# Mutations in a minibinder directed at a phage tail protein

Target, a phage tail protein: MTAQKGSAFLLKIGDGGQPLAYDTVAGLRTTQLSINGDTVVVTHKESGGWRELLSGAGTRSVSVSAAGIFLGSSAEAKVQSHALAGTIDDYELSFEDGAKLRGRFLVQRLDYAGDFNGERNYTLQLESSGAVLAV

Starting minibinder: DLNRESEEAAEFIESEKELIKYLESINPDIRILSLKVKKNKFTLKHVKKDNPIPRSITGKLKKPVSLKAAYVYVIQMHREMAQ

Structure prediction before any mutation:
């Protein structure tokens, strides 16, 4: 396999254990991370019509997009089940340089492409719920 | 056998409305907001009954199939995800 990029990190899903361990969602070929911030606008008469932002009041979130081939692993099946059930679970993003981010995510979108009895490609969209923290 | 069960269920389903009712009957915790089924594609939008955040699942086939086969595909995918 070439060292070509396509994935900046591995996506892993928690196994529900104590201590919590993380299993790689195998088959993903591309992953993409977005860190988002929403702002809260505060306006008062002395602003003269200019927008003012409330420091520290915005909502931060992390979005993960991933795409790959469904290999039929238990981690993949768990993610699929969550897409239907709406379960928010523990995930880890494991980067090539050793950095790791952990948080809880909702599977907001799942897209399949392929044939009934053949290979299936899939695309995921995960949206964070609560904090995403460096480990 | 998920494939066999899905084919048998599809024999009694003739519309998207009937398909929605069937899918909700086998997974009573979800509410389907919309379901569109074409010969090469389906789009499902749904919520969990106690969580209003919409979620979507789509499936695409490389080549069109009969509409009945498309219904079988939707049922089979739904059953796989519910396991």
């Amino acid at each position: 396999m070439t060292a070509q990029k396509g994935s900046a990190f591995l996506l892993k899903i928690g196994d529900g254990g104590q201590p919590l361990a993380y299993d790689t969602v195998a088959g993903l070929r591309t992953t993409q991370l977005s860190i988002n911030g929403d702002t809260v606008v505060v306006t008062h008469k002395e602003s003269g019509g200019w927008r003012e932002l409330l420091s520290g009041a915005g909502t931060r979130s992390v979005s993960v997009s991933a795409a790959g081939i469904f290999l039929g692993s238990s981690a993949e099946a768990k993610v699929q089940s969550h897409a239907l059930a709406g379960t928010i679970d523990d995930y880890e993003l494991s980067f090539e340089d050793g950095a790791k981010l952990r948080g809880r995510f909702l599977v907001q979108r799942l897209d399949y492409a392929g044939d009934f009895n053949g290979e299936r490609n899939y695309t995921l969209q995960l949206e964070s719920s609560g904090a995403v923290l460096a480990v | 056998d998920l494939n066999r069960e899905s084919e048998e269920a599809a024999e009694f389903i003739e519309s998207e409305k009937e398909l929605i009712k069937y899918l909700e009957s086998i997974n009573p915790d979800i509410r389907i907001l919309s379901l569109k089924v074409k010969k090469n594609k389906f789009t499902l939008k749904h919520v969990k009954k106690d969580n209003p955040i919409p979620r979507s699942i789509t499936g695409k086939l490389k080549k069109p199939v009969s509409l009945k086969a498309a219904y079988v595909y939707v049922i089979q995918m739904h059953r796989e995800m519910a396991q």

All structures and binding effects described here are computed, and none is measured.

## 1. L61Q

The starting design is the first reference, meaning the best design so far. L61Q changes a leucine in the binder's third strand that lies against target D115. According to the model, it likely weakens binding greatly. No reliable complex emerges, perhaps because the polar amide of glutamine is a poor substitute for leucine's nonpolar packing surface.

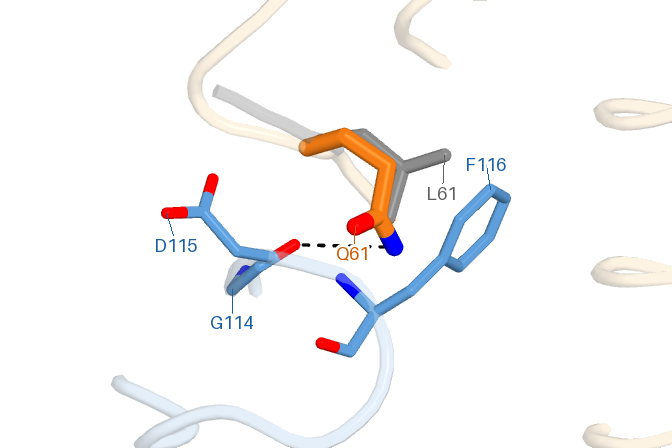
L61Q beside target G114, D115 and F116, with the old side chain in gray, the new one in orange and target residues in blue. Dashes in these pictures mark polar contacts in a single prediction; the text follows the consensus of the predictions, so the two can differ.

## 2. A69K

A69K places lysine in the binder's third helix, where alanine only grazes target F116. Its predicted effect on binding is strongly unfavorable. The binder cannot be placed with confidence, and alanine's marginal contact does not explain so large a loss.

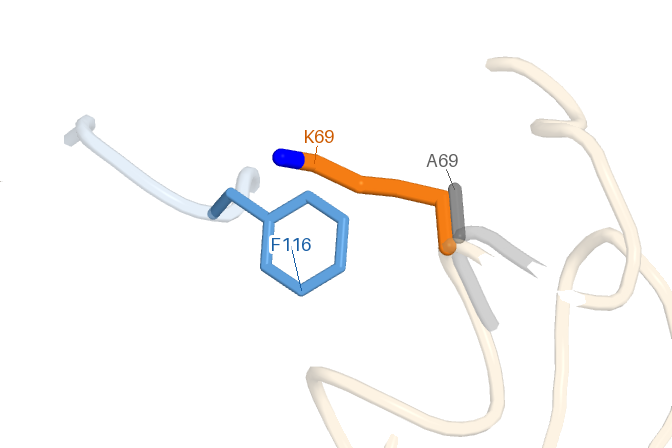
A69K near target F116, with the variant laid onto the reference pose.

## 3. I57V

I57V shortens a residue of the binder's third strand that rests on target L84. The variant performs far worse than the reference in the prediction, and its binding mode is uncertain. Valine retains the branching and nonpolar character of isoleucine, so the loss suggests that the site needs the longer side chain's reach.

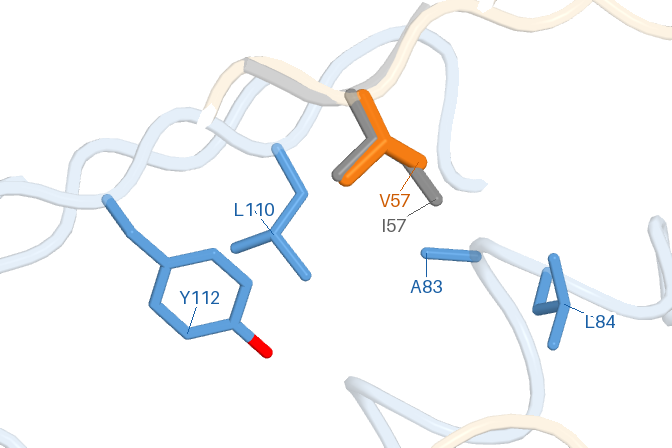
I57V with target A83, L84, L110 and Y112.

## 4. A82S

A82S adds a hydroxyl near the end of the binder's third helix, where alanine makes glancing contact with target L84. The model indicates much weaker binding and offers no dependable pose. A polar group may be costly beside leucine, although so light a contact is thin evidence for that explanation.

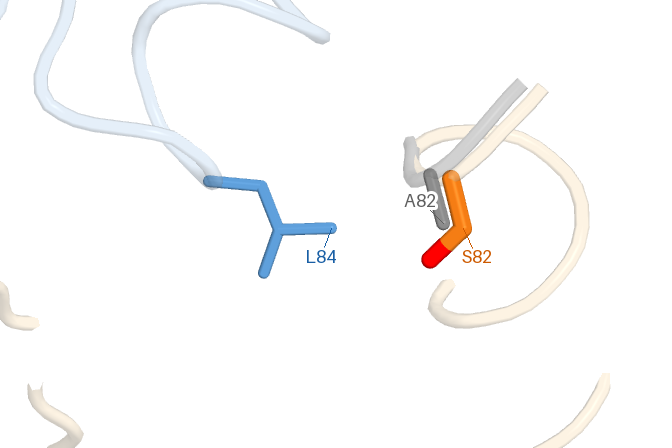
A82S next to target L84.

## 5. I57E

I57E substitutes glutamate for the binder's third-strand isoleucine that meets target L84. The computed effect on binding is highly unfavorable, with no well-defined complex. Burying a charge against leucine is generally expensive. Taken with I57V, this suggests that the position requires both nonpolar character and sufficient size.

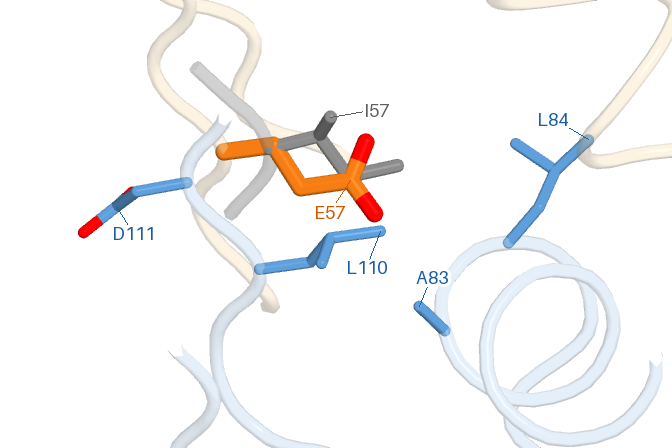
I57E superimposed on the reference pose, with target A83, L84, L110 and D111.

## 6. K48S

K48S replaces a lysine of the binder's second strand that scarcely reaches target A85. The variant is predicted to outperform the reference by a wide margin and becomes the new reference.

Binder S48 hydrogen-bonds to the backbone of target A85. Elsewhere, binder H46 gains hydrogen bonds to the backbone of target A83 and L84, and binder I30 now meets target L84, while binder M81 loses contact with target Y112. The short serine plausibly lets the binder's sheet settle against the end of the target helix, where backbone groups are available for bonding.

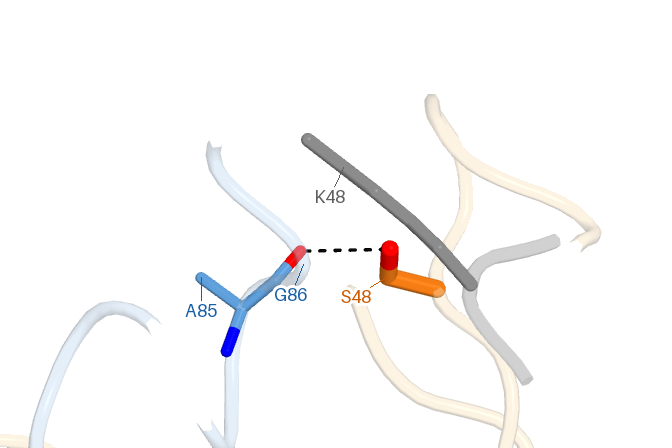
K48S with target A85 and G86.

## 7. P54T

P54T alters a binder loop proline whose backbone hydrogen-bonds to target Q108. By the model's account, binding is likely about the same, and the mutation is not retained. Threonine only brushes target Q108, which suggests that neither the proline ring nor that hydrogen bond is essential.

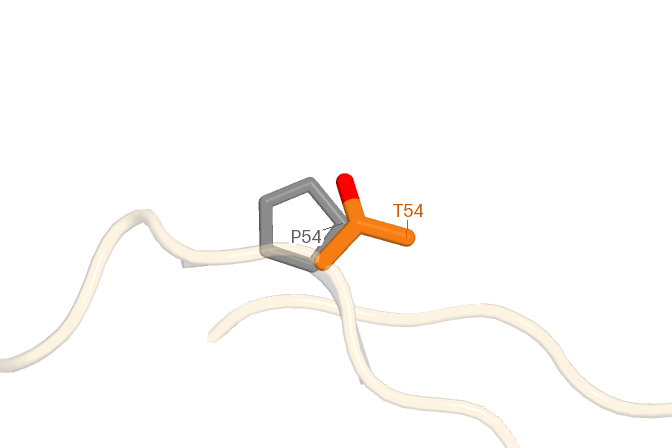
P54T, with no target residue near enough to be drawn.

## 8. M81Q

M81Q changes a methionine in the binder's third helix that nestles against target Q80 and L84. Its predicted effect is strongly unfavorable, and no trustworthy pose results. Glutamine is similar in length but polar, and probably cannot reproduce the fit of methionine's flexible, nonpolar chain against the target helix.

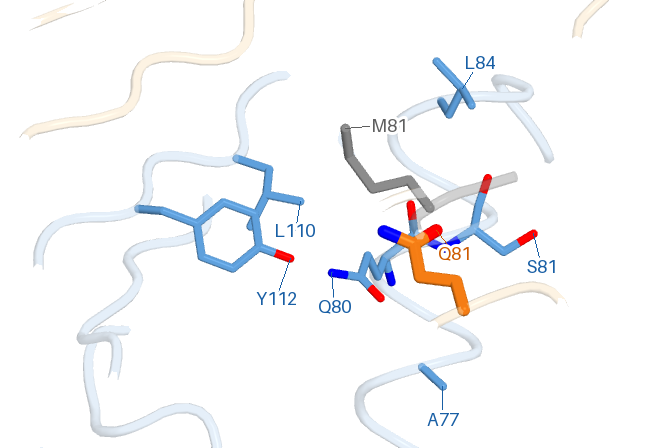
M81Q laid onto the reference pose, among target residues including Q80, L84, L110 and Y112.

## 9. A69K

A69K is now made in the reference carrying K48S, where the binder's third-helix alanine again only skims target F116. The model indicates that it likely enhances binding, and K48S/A69K becomes the reference.

The lysine packs against target F116, presumably by laying its methylene groups along the aromatic ring. The same mutation fares very poorly in variant 2, so its value depends on the background. One possibility is that S48 secures a pose in which the longer side chain is useful.

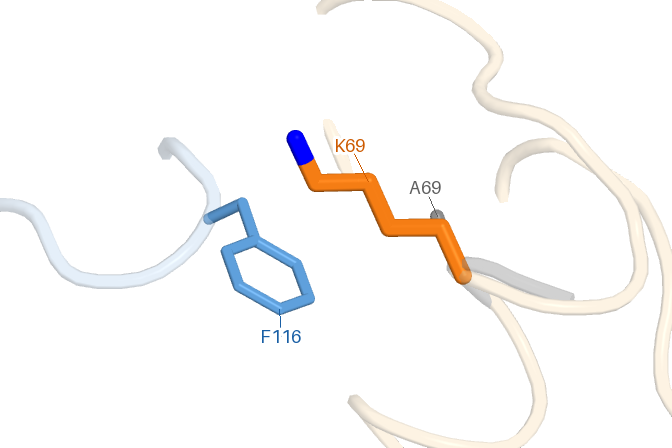
A69K beside target F116.

## 10. T58L

Binder T58, in the third strand, pairs through its backbone with target L110 and Y112, and both touches and hydrogen-bonds to target D111. The binder bearing T58L falls far below the reference in the prediction, without a credible pose. Leucine has no hydroxyl for the aspartate and lacks the β-branching that favors strands, and either loss could matter.

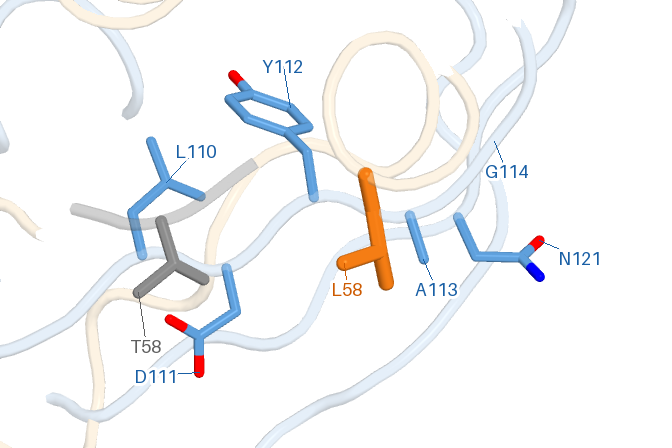
T58L overlaid on the reference pose, with target residues including L110, D111 and Y112.

## 11. T58W

T58W puts tryptophan in place of the same binder threonine, which bonds to target D111 in the middle of the strand pairing. The computed effect is again strongly unfavorable, and the binding geometry is unresolved. The results for leucine and tryptophan together point to a need for a small, polar side chain.

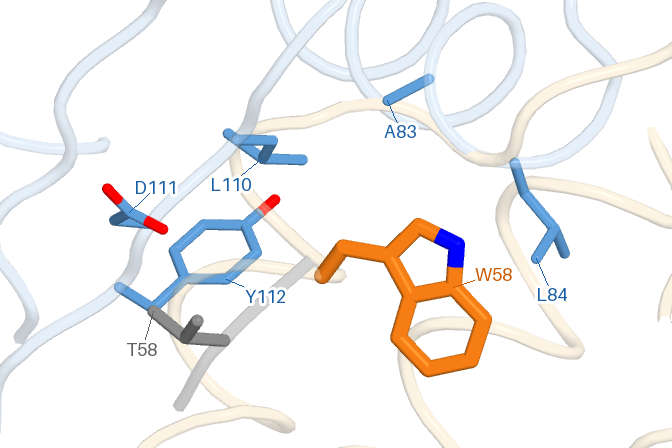
T58W overlaid on the reference pose, with target A83, L84, L110, D111 and Y112.

## 12. K69L

K69L exchanges the binder's third-helix lysine, which lies against target F116, for leucine. According to the model, it likely diminishes binding, so lysine stays. Leucine also packs against target F116, and the contacts therefore do not explain the difference. Lysine's longer reach or charged tip may suit the site better.

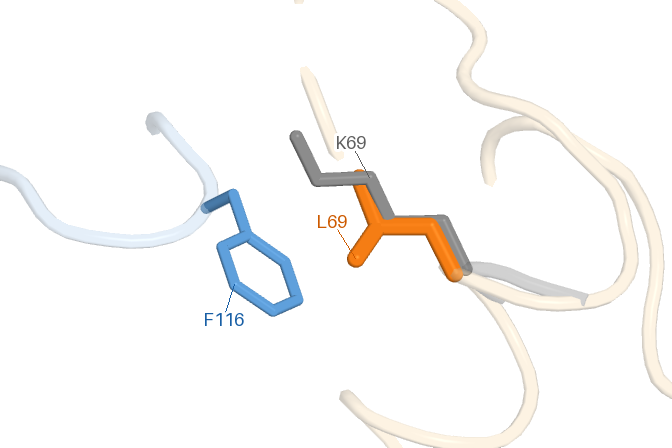
K69L next to target F116.

## 13. H46F

H46F replaces a histidine in the binder's second strand that rests on target L84 and hydrogen-bonds to the backbone of target A83 and L84. The variant is predicted to perform far worse than the reference and has no convincing pose. Phenylalanine preserves a ring but lacks histidine's nitrogens, so the lost hydrogen bonds are a likely cause.

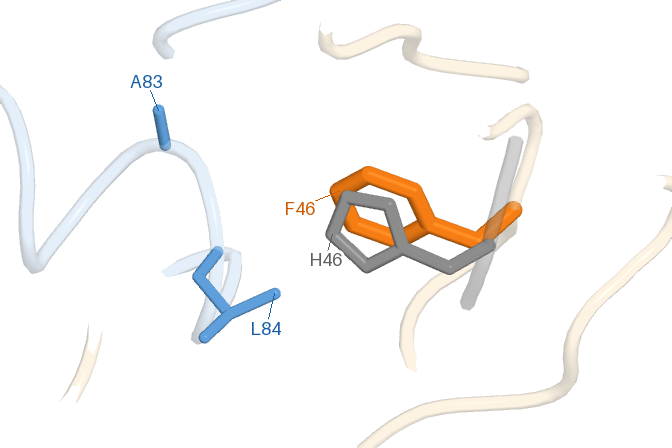
H46F with target A83 and L84.

## 14. Q76S

Q76S shortens a residue in the binder's third helix that has no persistent contact with the target. Its predicted effect on binding is essentially null, and the reference keeps glutamine. Serine makes no lasting contact either, consistent with a position that contributes little to the interface.

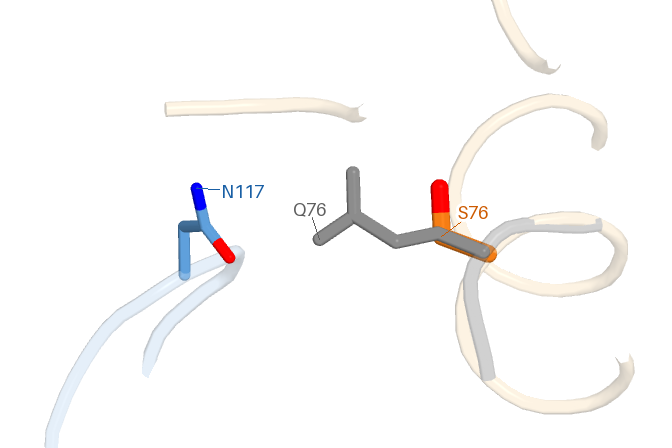
Q76S with target N117.

## 15. G59I

G59I adds a side chain to the binder's third strand, where glycine lightly touches target Y112. The model suggests weaker binding. Isoleucine packs against target Y112 and F116, and binder M81 regains contact with target Y112, but binder M77 loses its packing against target R120. The added bulk may shift the binder's third helix at a cost that outweighs the new contacts.

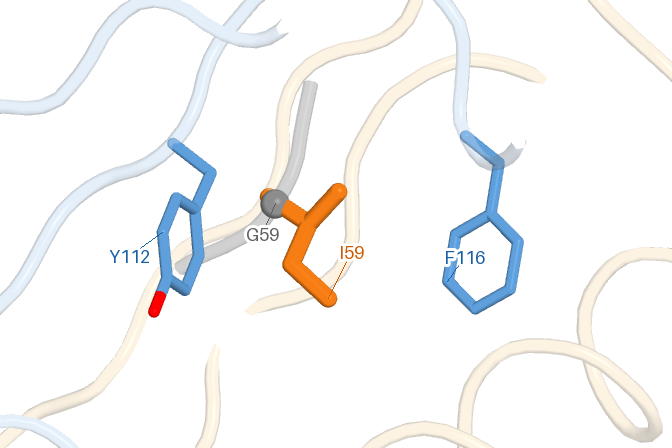
G59I with target Y112 and F116.

## 16. M81L

M81L substitutes leucine for the binder's third-helix methionine that contacts target Q80 and L84. In the prediction, this variant trails the reference by a large margin and cannot be positioned reliably. Since both glutamine and leucine fare poorly, the site seems to require a chain that is long and unbranched as well as nonpolar.

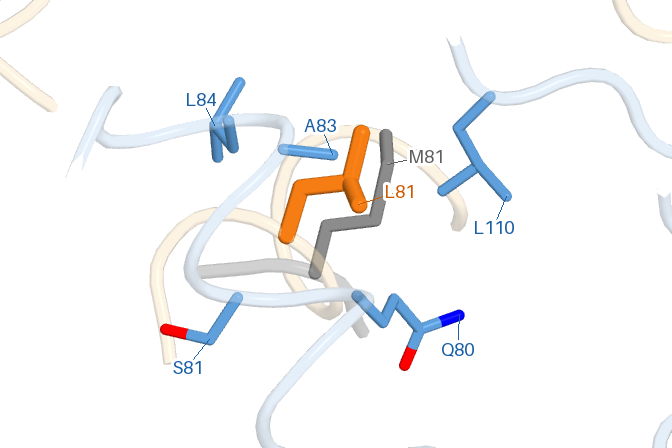
M81L laid onto the reference pose, with target Q80, S81, A83, L84 and L110.

## 17. R55Y

R55Y changes an arginine in the binder's third strand that hydrogen-bonds to the backbone of target A83 and L84 and lies against target G86, L106 and Q108. The computed effect on binding is strongly unfavorable.

Tyrosine packs against target A83 through G86 and Q108, and bonds to the backbone of target L84, A85 and G86. However, binder S48, N51 and P54 lose their hydrogen bonds to target A85, G86 and Q108, respectively. The rigid ring appears to gain its contacts at its neighbors' expense.

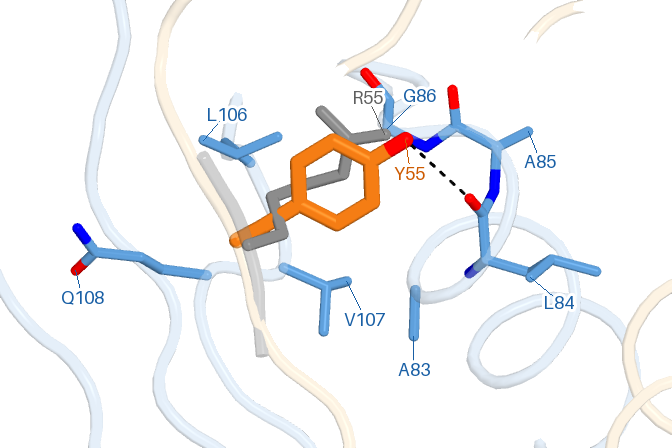
R55Y with target A83 through G86 and L106 through Q108.

## 18. E80D

Binder E80, in the third helix, forms a salt bridge with target R120 and both packs against and hydrogen-bonds to target Q80. From what the model says, E80D likely reduces binding. Aspartate keeps the salt bridge but loses the contacts with target Q80, probably because it is a methylene shorter. A new contact between binder L2 and target F116 apparently does not compensate.

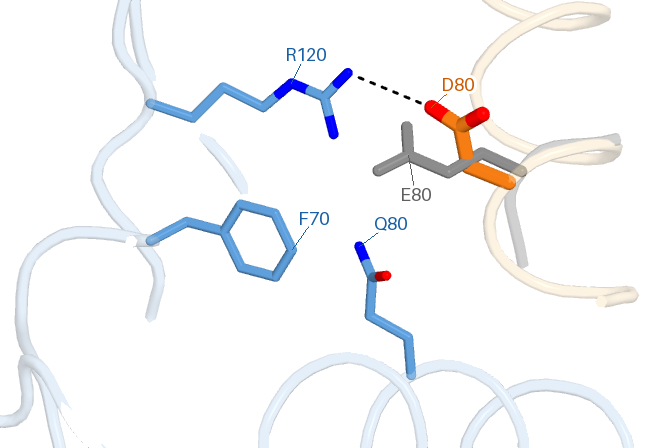
E80D with target F70, Q80 and R120.

## 19. I30W

I30W enlarges a residue in the binder's first strand that sits against target L84. The variant is predicted to fall far short of the reference, and its placement is uncertain. The indole is probably too bulky for a site where several binder side chains already converge.

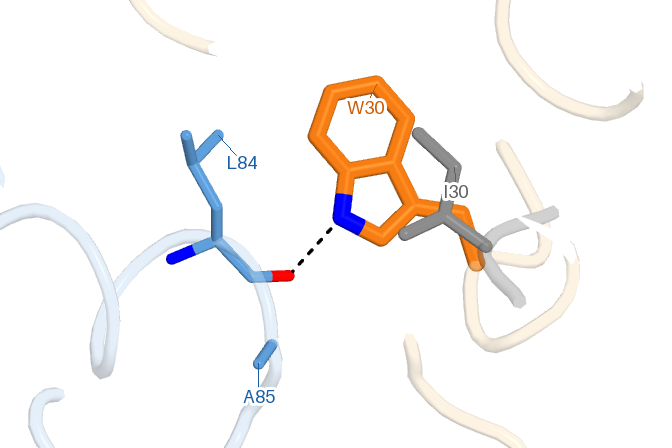
I30W with target L84 and A85.

## The best design and the target's preferences

The best design carries K48S/A69K and is predicted to bind far better than the starting minibinder, with a confidently modelled interface.

Final sequence: DLNRESEEAAEFIESEKELIKYLESINPDIRILSLKVKKNKFTLKHVSKDNPIPRSITGKLKKPVSLKKAYVYVIQMHREMAQ

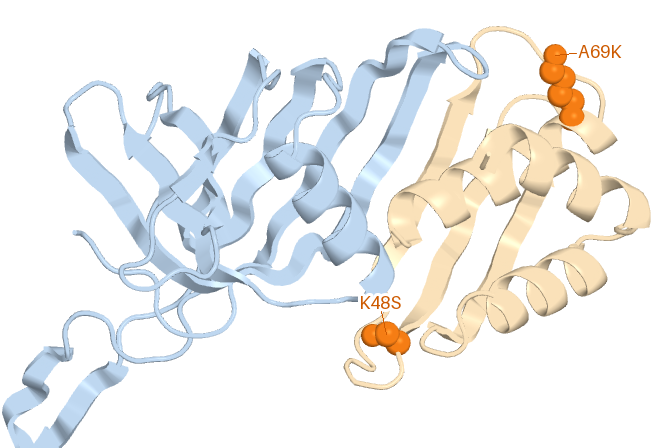
The final complex, with the target in pale blue, the binder in pale orange and the K48S/A69K side chains as orange spheres.

The predictions favor a binder whose backbone, at positions 56, 58, 60 and 62, pairs with the target strand from Q108 to G114. Along this stretch of the binder, they favor threonine at 58 for target D111, glycine at 59, and leucine at 61 for target D115 and F116.

Around target L84, they favor closely fitted nonpolar side chains: binder I30, I57, M81 and A82. The target backbone from A83 to G86 is best served by hydrogen-bonding partners, namely binder H46, a small S48 and a flexible R55, accompanied by the untested N51. On the binder's third helix, glutamate at 80 reaches both target Q80 and R120, while lysine at 69 covers target F116 but is favored only with S48 present. Binder positions 54 and 76 tolerate the mutations tried.

The predictions disfavor polar or reshaped side chains in the nonpolar cluster around target L84, bulky ones at binder 58 and 59, and the aromatic replacements tried at binder 46 and 55. Added contacts are not expected to help when they displace those the interface already has.